The target is a DUF1801 domain-containing protein from Demequina.

Target sequence: MTDDDSGASMRAADSAHTQGVPHLPASIAAVIADYPEAVRDRILEVRSLVWSIAHGDPGIGDLHETLKWGQPSFLTASPRTGTTVRIDRIGKGDDVAVFTHCQTTLVDECRARFGDLFDYDGTRAVIVRSSEPIPTTALGEHISAGLTYHRR

Starting nanobody sequence: QVQLVESGGGLVQAGGSLRLSCAASGFTSNFLATAWFRRAPGKEREFVAAILLFNGNTFYTDSVKGRFTISRDHAKNTVSLQMNSLRPEDTAVYYCAAGRTVTGLDSEESYDYWGQGTRVTVSA

Here is the predicted structure of the unmutated complex.
Amino acid sequence: MTDDDSGASMRAADSAHTQGVPHLPASIAAVIADYPEAVRDRILEVRSLVWSIAHGDPGIGDLHETLKWGQPSFLTASPRTGTTVRIDRIGKGDDVAVFTHCQTTLVDECRARFGDLFDYDGTRAVIVRSSEPIPTTALGEHISAGLTYHRR
Amino acid sequence: QVQLVESGGGLVQAGGSLRLSCAASGFTSNFLATAWFRRAPGKEREFVAAILLFNGNTFYTDSVKGRFTISRDHAKNTVSLQMNSLRPEDTAVYYCAAGRTVTGLDSEESYDYWGQGTRVTVSA
Repeated sequence: MTDDDSGASMRAADSAHTQGVPHLPASIAAVIADYPEAVRDRILEVRSLVWSIAHGDPGIGDLHETLKWGQPSFLTASPRTGTTVRIDRIGKGDDVAVFTHCQTTLVDECRARFGDLFDYDGTRAVIVRSSEPIPTTALGEHISAGLTYHRR
Repeated sequence: QVQLVESGGGLVQAGGSLRLSCAASGFTSNFLATAWFRRAPGKEREFVAAILLFNGNTFYTDSVKGRFTISRDHAKNTVSLQMNSLRPEDTAVYYCAAGRTVTGLDSEESYDYWGQGTRVTVSA
């Protein structure tokens, strides 16, 4: 369980973005606790985006946070509308990625649509470069596609 | 430094059509919603239409439903409002707004950025 996020009063003052985001599960907090602060902050920013996408689309099933393969993960249920979406650090640097199962078409579709706005790891990851702000609109489209993958 | 610029306003006869466009510049990659609001003379600004950028879902106030269509040009980073079957009561200054919200889409407080507005006048 992390007790440090309570000190971010400005983020707690954000109305729509922070009030709709559940408390970070202790298991996920433990995984990211040893990451550099900038990496941890970006993971939490992507996590907030996942919750915003789910809140803005009633066709997405109930969203559950857990660990899969040691990575922060989102599953849809009741009904299962999408594939598992994972968020984690990638590589040895400060990049963060959104991971989906390599057998899905999601990464290929993202690459075809957004090109060099992201980097990519094969068919399993869309990488947000640490040198730039998160492209939230485009990444949100990719996350939405993941969370609705089985309803297409 | 995000800027929203509306265009396409003007004078039109009742029953006619206009297409408004909202062009965004600066760091615009963190919007989740874009909306149109309008202010008629002597009235408070009111919600007209909104679009969620990540899934394309649209929302309209009742008085424009079936007549107005909000849409997005992904390549040009613009949002448009096609206004058909215009009525004199549609006369207003129309404002483009954008924000990171997915709820309260009909509320001004949900939007972080606003354009200067474009005037639409519908004559009888």

All structures and outcomes here are computed predictions, not laboratory measurements.

Trial 1. Arg100, in the binder's CDR3 (numbering is sequential along each chain), has no stable contact with the target. Does the R100T variant represent an improvement in predicted binding?

Result: No; it is about the same, and the starting design remains the running best. Thr100 also makes no lasting contact, suggesting that the positive charge is dispensable.

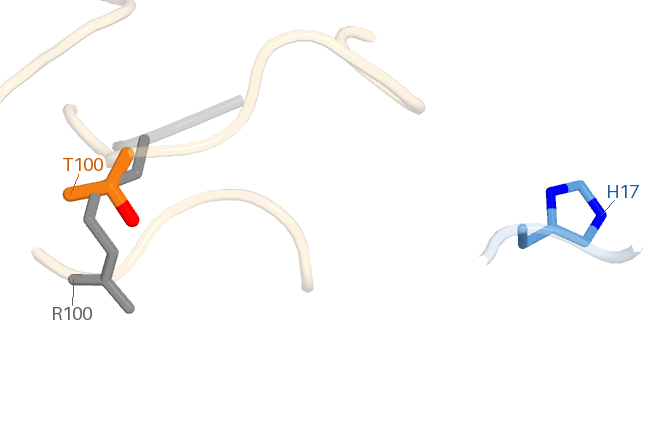
R100T is shown with target His17, with the old side chain in gray, the new one in orange and the target in blue. Dashes in these pictures mark polar contacts in a single prediction; a bond that most other predictions lack is treated as absent in the text.

Trial 2. Leu32, in CDR1, rests against target Leu49 and Thr136. Does L32F strengthen or weaken the modelled complex?

Result: It weakens it greatly. The variant has no reliable placement on the target. A phenyl ring is probably too bulky for a space that suits leucine.

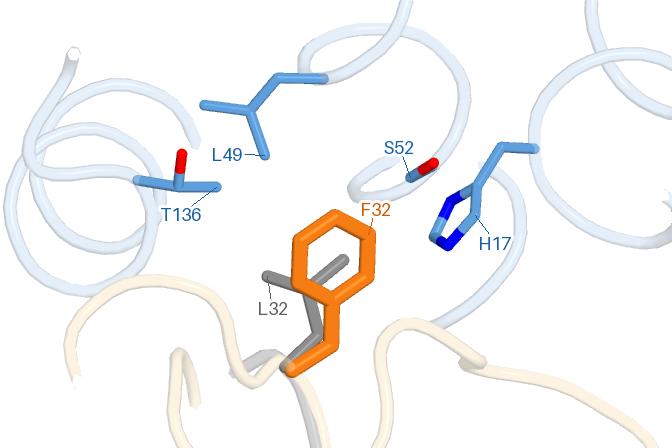
L32F is laid onto the earlier pose, with target His17, Leu49, Ser52 and Thr136.

Trial 3. Phe31, in CDR1, hydrogen-bonds through its backbone to target Thr137. Is the F31L variant predicted to bind worse than the running best?

Result: Yes, far worse. Its position on the target becomes uncertain. Leucine has the same backbone, so that bond does not explain the loss; the ring may help shape the loop.

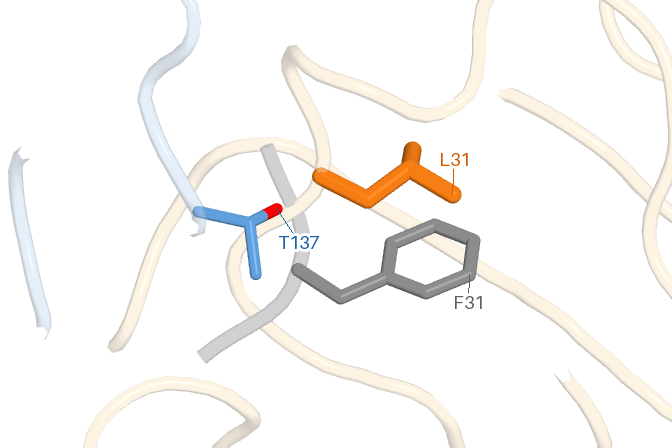
F31L is shown with target Thr137.

Trial 4. Phe54, in CDR2, lies against target Ile53, Gly56 and Glu141. How would you characterise the effect of F54H on predicted binding?

Result: Unfavourable: it suffers badly. No dependable arrangement of the complex emerges. The smaller, more polar histidine ring likely covers the surface around Ile53 less well.

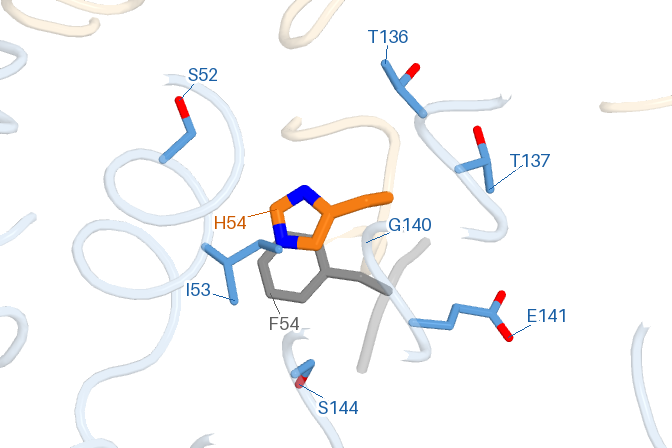
F54H is shown with target Ser52, Ile53, Thr136, Thr137, Gly140, Glu141 and Ser144.

Trial 5. Asn55, in CDR2, only grazes target Gly56, Asp57 and Ser144. Does predicted binding get worse or better with N55I?

Result: Much worse, most likely. The binder cannot be placed with confidence. Branched, nonpolar isoleucine may suit neither these polar neighbours nor the turn of the loop.

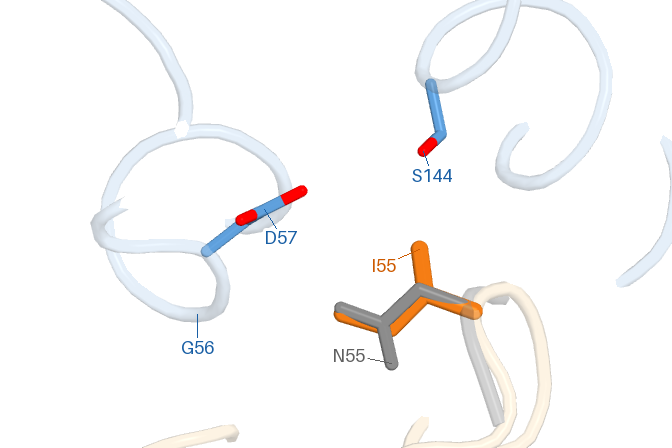
N55I is laid onto the earlier pose, with target Gly56, Asp57 and Ser144.

Trial 6. F54K puts lysine in place of the CDR2 ring that covers target Ile53, Gly56 and Glu141. Does this variant improve predicted binding?

Result: No, it is a large regression. The docking becomes unreliable. Lysine could in principle pair with Glu141, but that prospect apparently does not make up for losing a broad hydrophobic face.

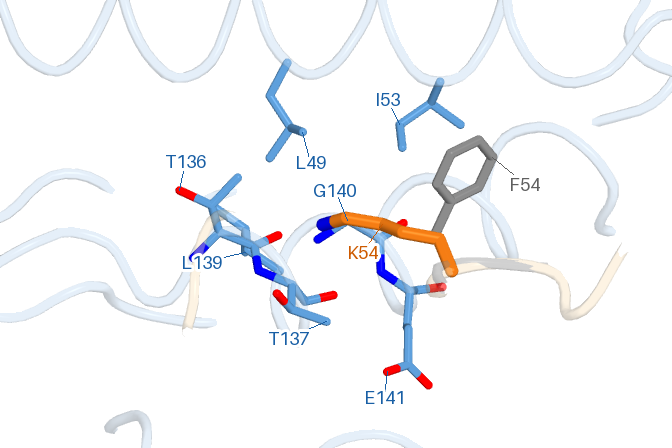
F54K is laid onto the earlier pose, with target Leu49, Ile53, Thr136, Thr137, Leu139, Gly140 and Glu141.

Trial 7. F31N places a small amide at the CDR1 position whose backbone bonds to target Thr137. Does it strengthen or weaken the modelled complex?

Result: It weakens it sharply. No trustworthy pose remains. With both leucine and asparagine faring poorly, the size or shape of the ring may matter more than hydrophobicity alone.

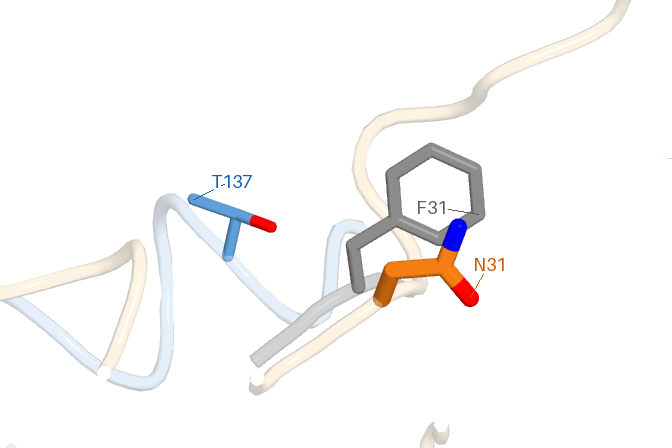
F31N is shown with target Thr137.

Trial 8. F31Q swaps the same phenylalanine, backbone-bonded to target Thr137, for a longer amide. Is this variant expected to bind worse than the running best?

Result: Yes, worse, though less severely than with leucine or asparagine. Gln31 keeps the backbone hydrogen bond, so the contacts do not account for the drop. Its longer side chain may partly fill the space the ring leaves.

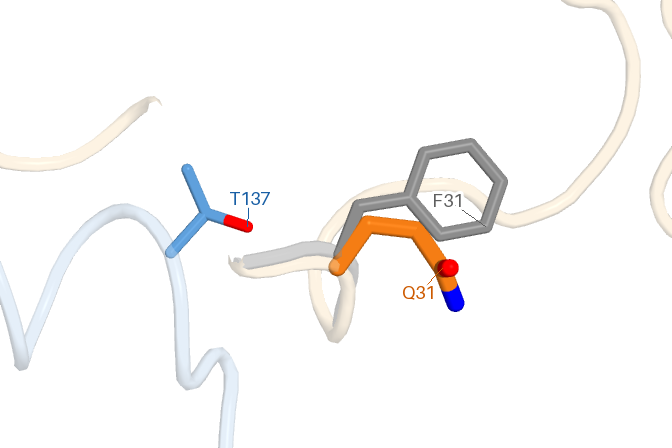
F31Q is shown with target Thr137, with the old binder laid onto the new pose.

Trial 9. Asn30, in CDR1, lightly brushes target Thr136 and Thr137. What is the effect of N30Q on predicted binding?

Result: Favourable: it improves, and this variant becomes the running best. The binder shifts, and Gln30 hydrogen-bonds to target Thr136 and the backbone of Ile134. The extra methylene probably brings the amide within reach of these partners.

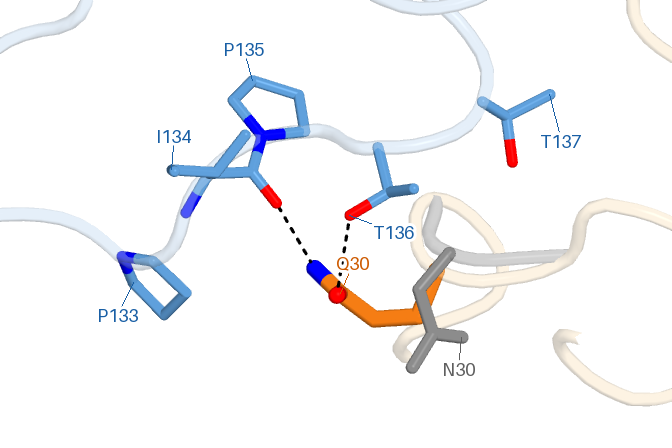
N30Q is shown with target Pro133, Ile134, Pro135, Thr136 and Thr137.

Trial 10. Ser29, in CDR1, sits against target Pro135, while its backbone hydrogen-bonds to the backbones of Thr136 and Thr137 and to the Thr137 side chain. Does predicted binding get worse or better when S29D is added?

Result: Better, most likely, and N30Q+S29D becomes the running best. The pose adjusts, keeping the Pro135 contact and the backbone-to-backbone bonds. Asp29 now also rests on Thr137, and its side chain hydrogen-bonds to that threonine's hydroxyl and to the backbones of Thr137 and Ala138. These target residues lie at the start of a helix, where free backbone NH groups welcome a negative charge, so the aspartate likely caps the helix.

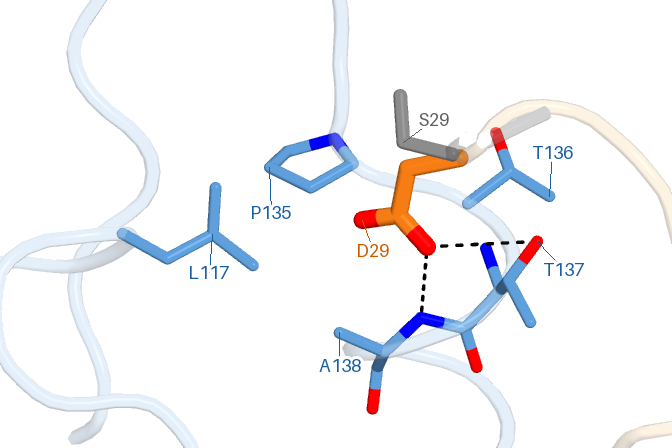
S29D is shown with target Leu117, Pro135, Thr136, Thr137 and Ala138.

Trial 11. Thr101, in CDR3, makes no consistent contact with the target. Does T101P represent an improvement in predicted binding?

Result: No, a large regression. Pro101 makes no consistent contact either, but the binder moves. Its Phe54 gains contact with target Ser144, while Val102 leaves target His55 and Gly56, and the Asp29 side chain loses its bond to the Thr137 backbone. Proline's rigid backbone may bend CDR3 and displace neighbouring Val102.

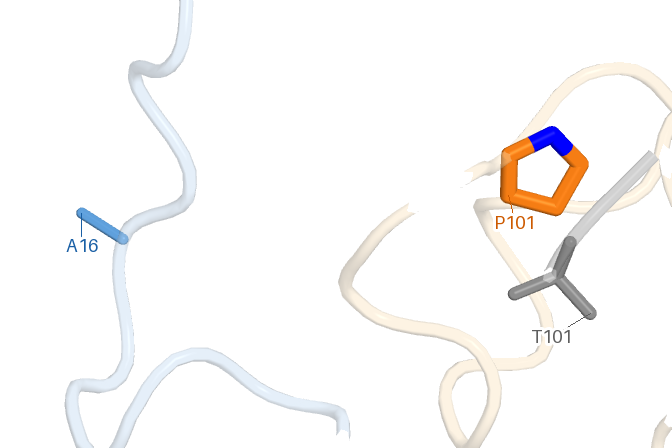
T101P is shown with target Ala16.

Trial 12. F54L sets an aliphatic side chain where the CDR2 ring meets target Ile53, Gly56 and Glu141. Does it strengthen or weaken the modelled complex?

Result: It weakens it greatly. The variant finds no convincing pose. Taken with histidine and lysine, this suggests that the site needs a large, flat side chain as well as a nonpolar one.

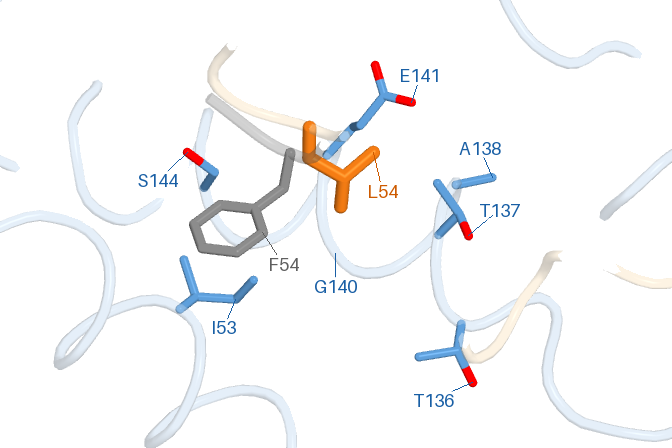
F54L is laid onto the earlier pose, with target Ile53, Thr136, Thr137, Ala138, Gly140, Glu141 and Ser144.

Trial 13. Leu52, in CDR2, leans on target Gly56. Is the L52Y variant predicted to bind worse than the running best?

Result: Yes, far worse. Tyr52 still touches Gly56, but the binder repositions. Its Phe27 leaves target Pro133, and the Asp29 side chain loses its bonds to Thr137. In exchange, the backbones of Asp29 and Gln30 bond to target Thr137 and Thr136 respectively, and Gln30 meets Pro133. The larger ring plausibly levers the binder aside, disturbing the helix cap.

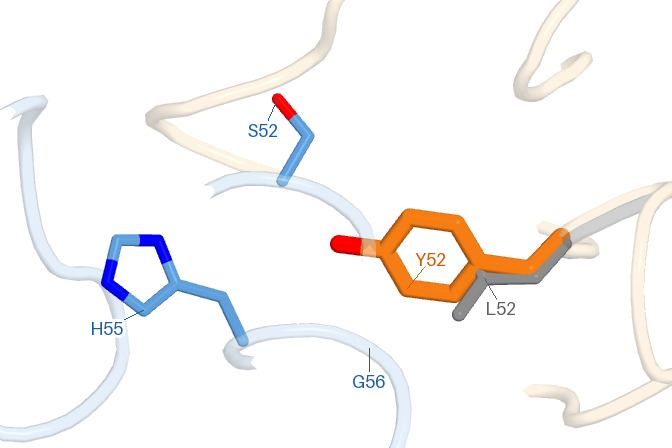
L52Y is shown with target Ser52, His55 and Gly56, with the old binder laid onto the new pose.

Trial 14. In the pose adopted since S29D, Gln30 of CDR1 only skims target Thr136 and Thr137. How would you characterise the effect of Q30L on predicted binding?

Result: Neutral: it is essentially unaltered, and Gln30 stays. Leu30 skims the same residues, while Asp29 trades its bond to the Thr137 side chain for one to the Thr136 backbone. The amide at position 30 seems to matter little once Asp29 is present.

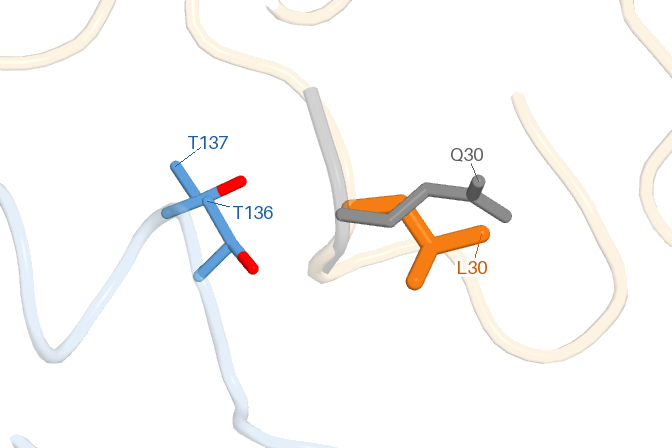
Q30L is shown with target Thr136 and Thr137.

Trial 15. Arg100, in CDR3, still has no stable contact with the target. Does predicted binding get worse or better with R100H?

Result: Worse, most likely. His100 has no stable contact either, although the binder's Gln30 gains a backbone bond to target Thr137 and its Phe54 reaches target Gly140. These contacts do not explain the decline. Since threonine is tolerated in the starting design, loss of charge alone is an unlikely cause.

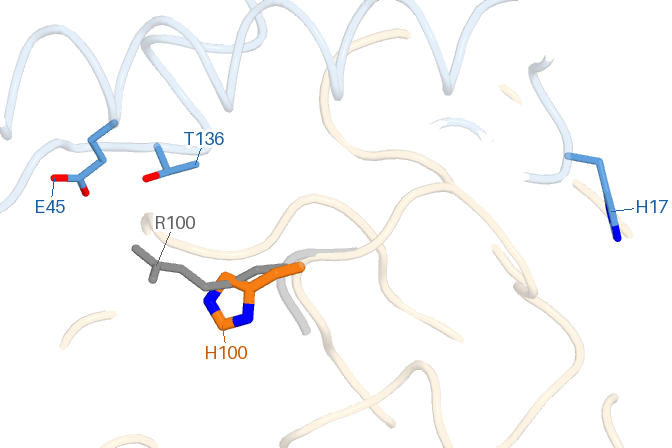
R100H is shown with target His17, Glu45 and Thr136.

The best design overall carries the substitutions S29D+N30Q. It is predicted to bind far better than the starting design, with moderate confidence in the modelled interface.

Final sequence: QVQLVESGGGLVQAGGSLRLSCAASGFTDQFLATAWFRRAPGKEREFVAAILLFNGNTFYTDSVKGRFTISRDHAKNTVSLQMNSLRPEDTAVYYCAAGRTVTGLDSEESYDYWGQGTRVTVSA

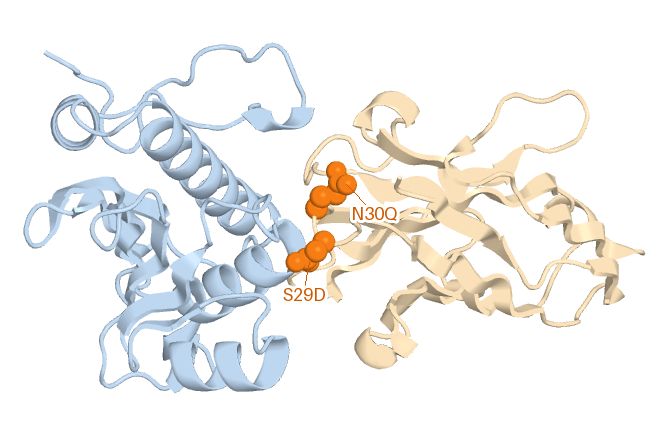
The whole final complex has the target in pale blue and the binder in pale orange, with the S29D+N30Q side chains as orange spheres.

The predictions favour a binder that grips two neighbouring parts of this target. At the first, target Pro133 to Ala138, CDR1 pairs backbone to backbone, and aspartate at binder position 29 appears to cap the helix. Glutamine at 30 improves on asparagine, though leucine serves about as well once Asp29 is present. Position 31 does best with phenylalanine, and position 32, facing target Leu49 and Thr136, prefers leucine to a phenyl ring.

At the second, target Ser52 to Gly56 together with Glu141, the predictions favour a large nonpolar ring at binder position 54 and leucine over tyrosine at 52. They also favour asparagine at 55, which hydrogen-bonds to the target's Gly56 backbone in the final model. Binder Phe27, Leu53 and Val102 add packing across the interface, and framework Arg72 forms a salt bridge with target Glu141, but no trial varies these positions.

The changes to avoid, on these predictions, are smaller or polar replacements for the binder's Phe31 and Phe54, extra bulk at 32 or 52, isoleucine at 55, histidine at 100 and proline at 101. The last two show that a substitution can harm predicted binding even where the residue has no lasting contact with the target.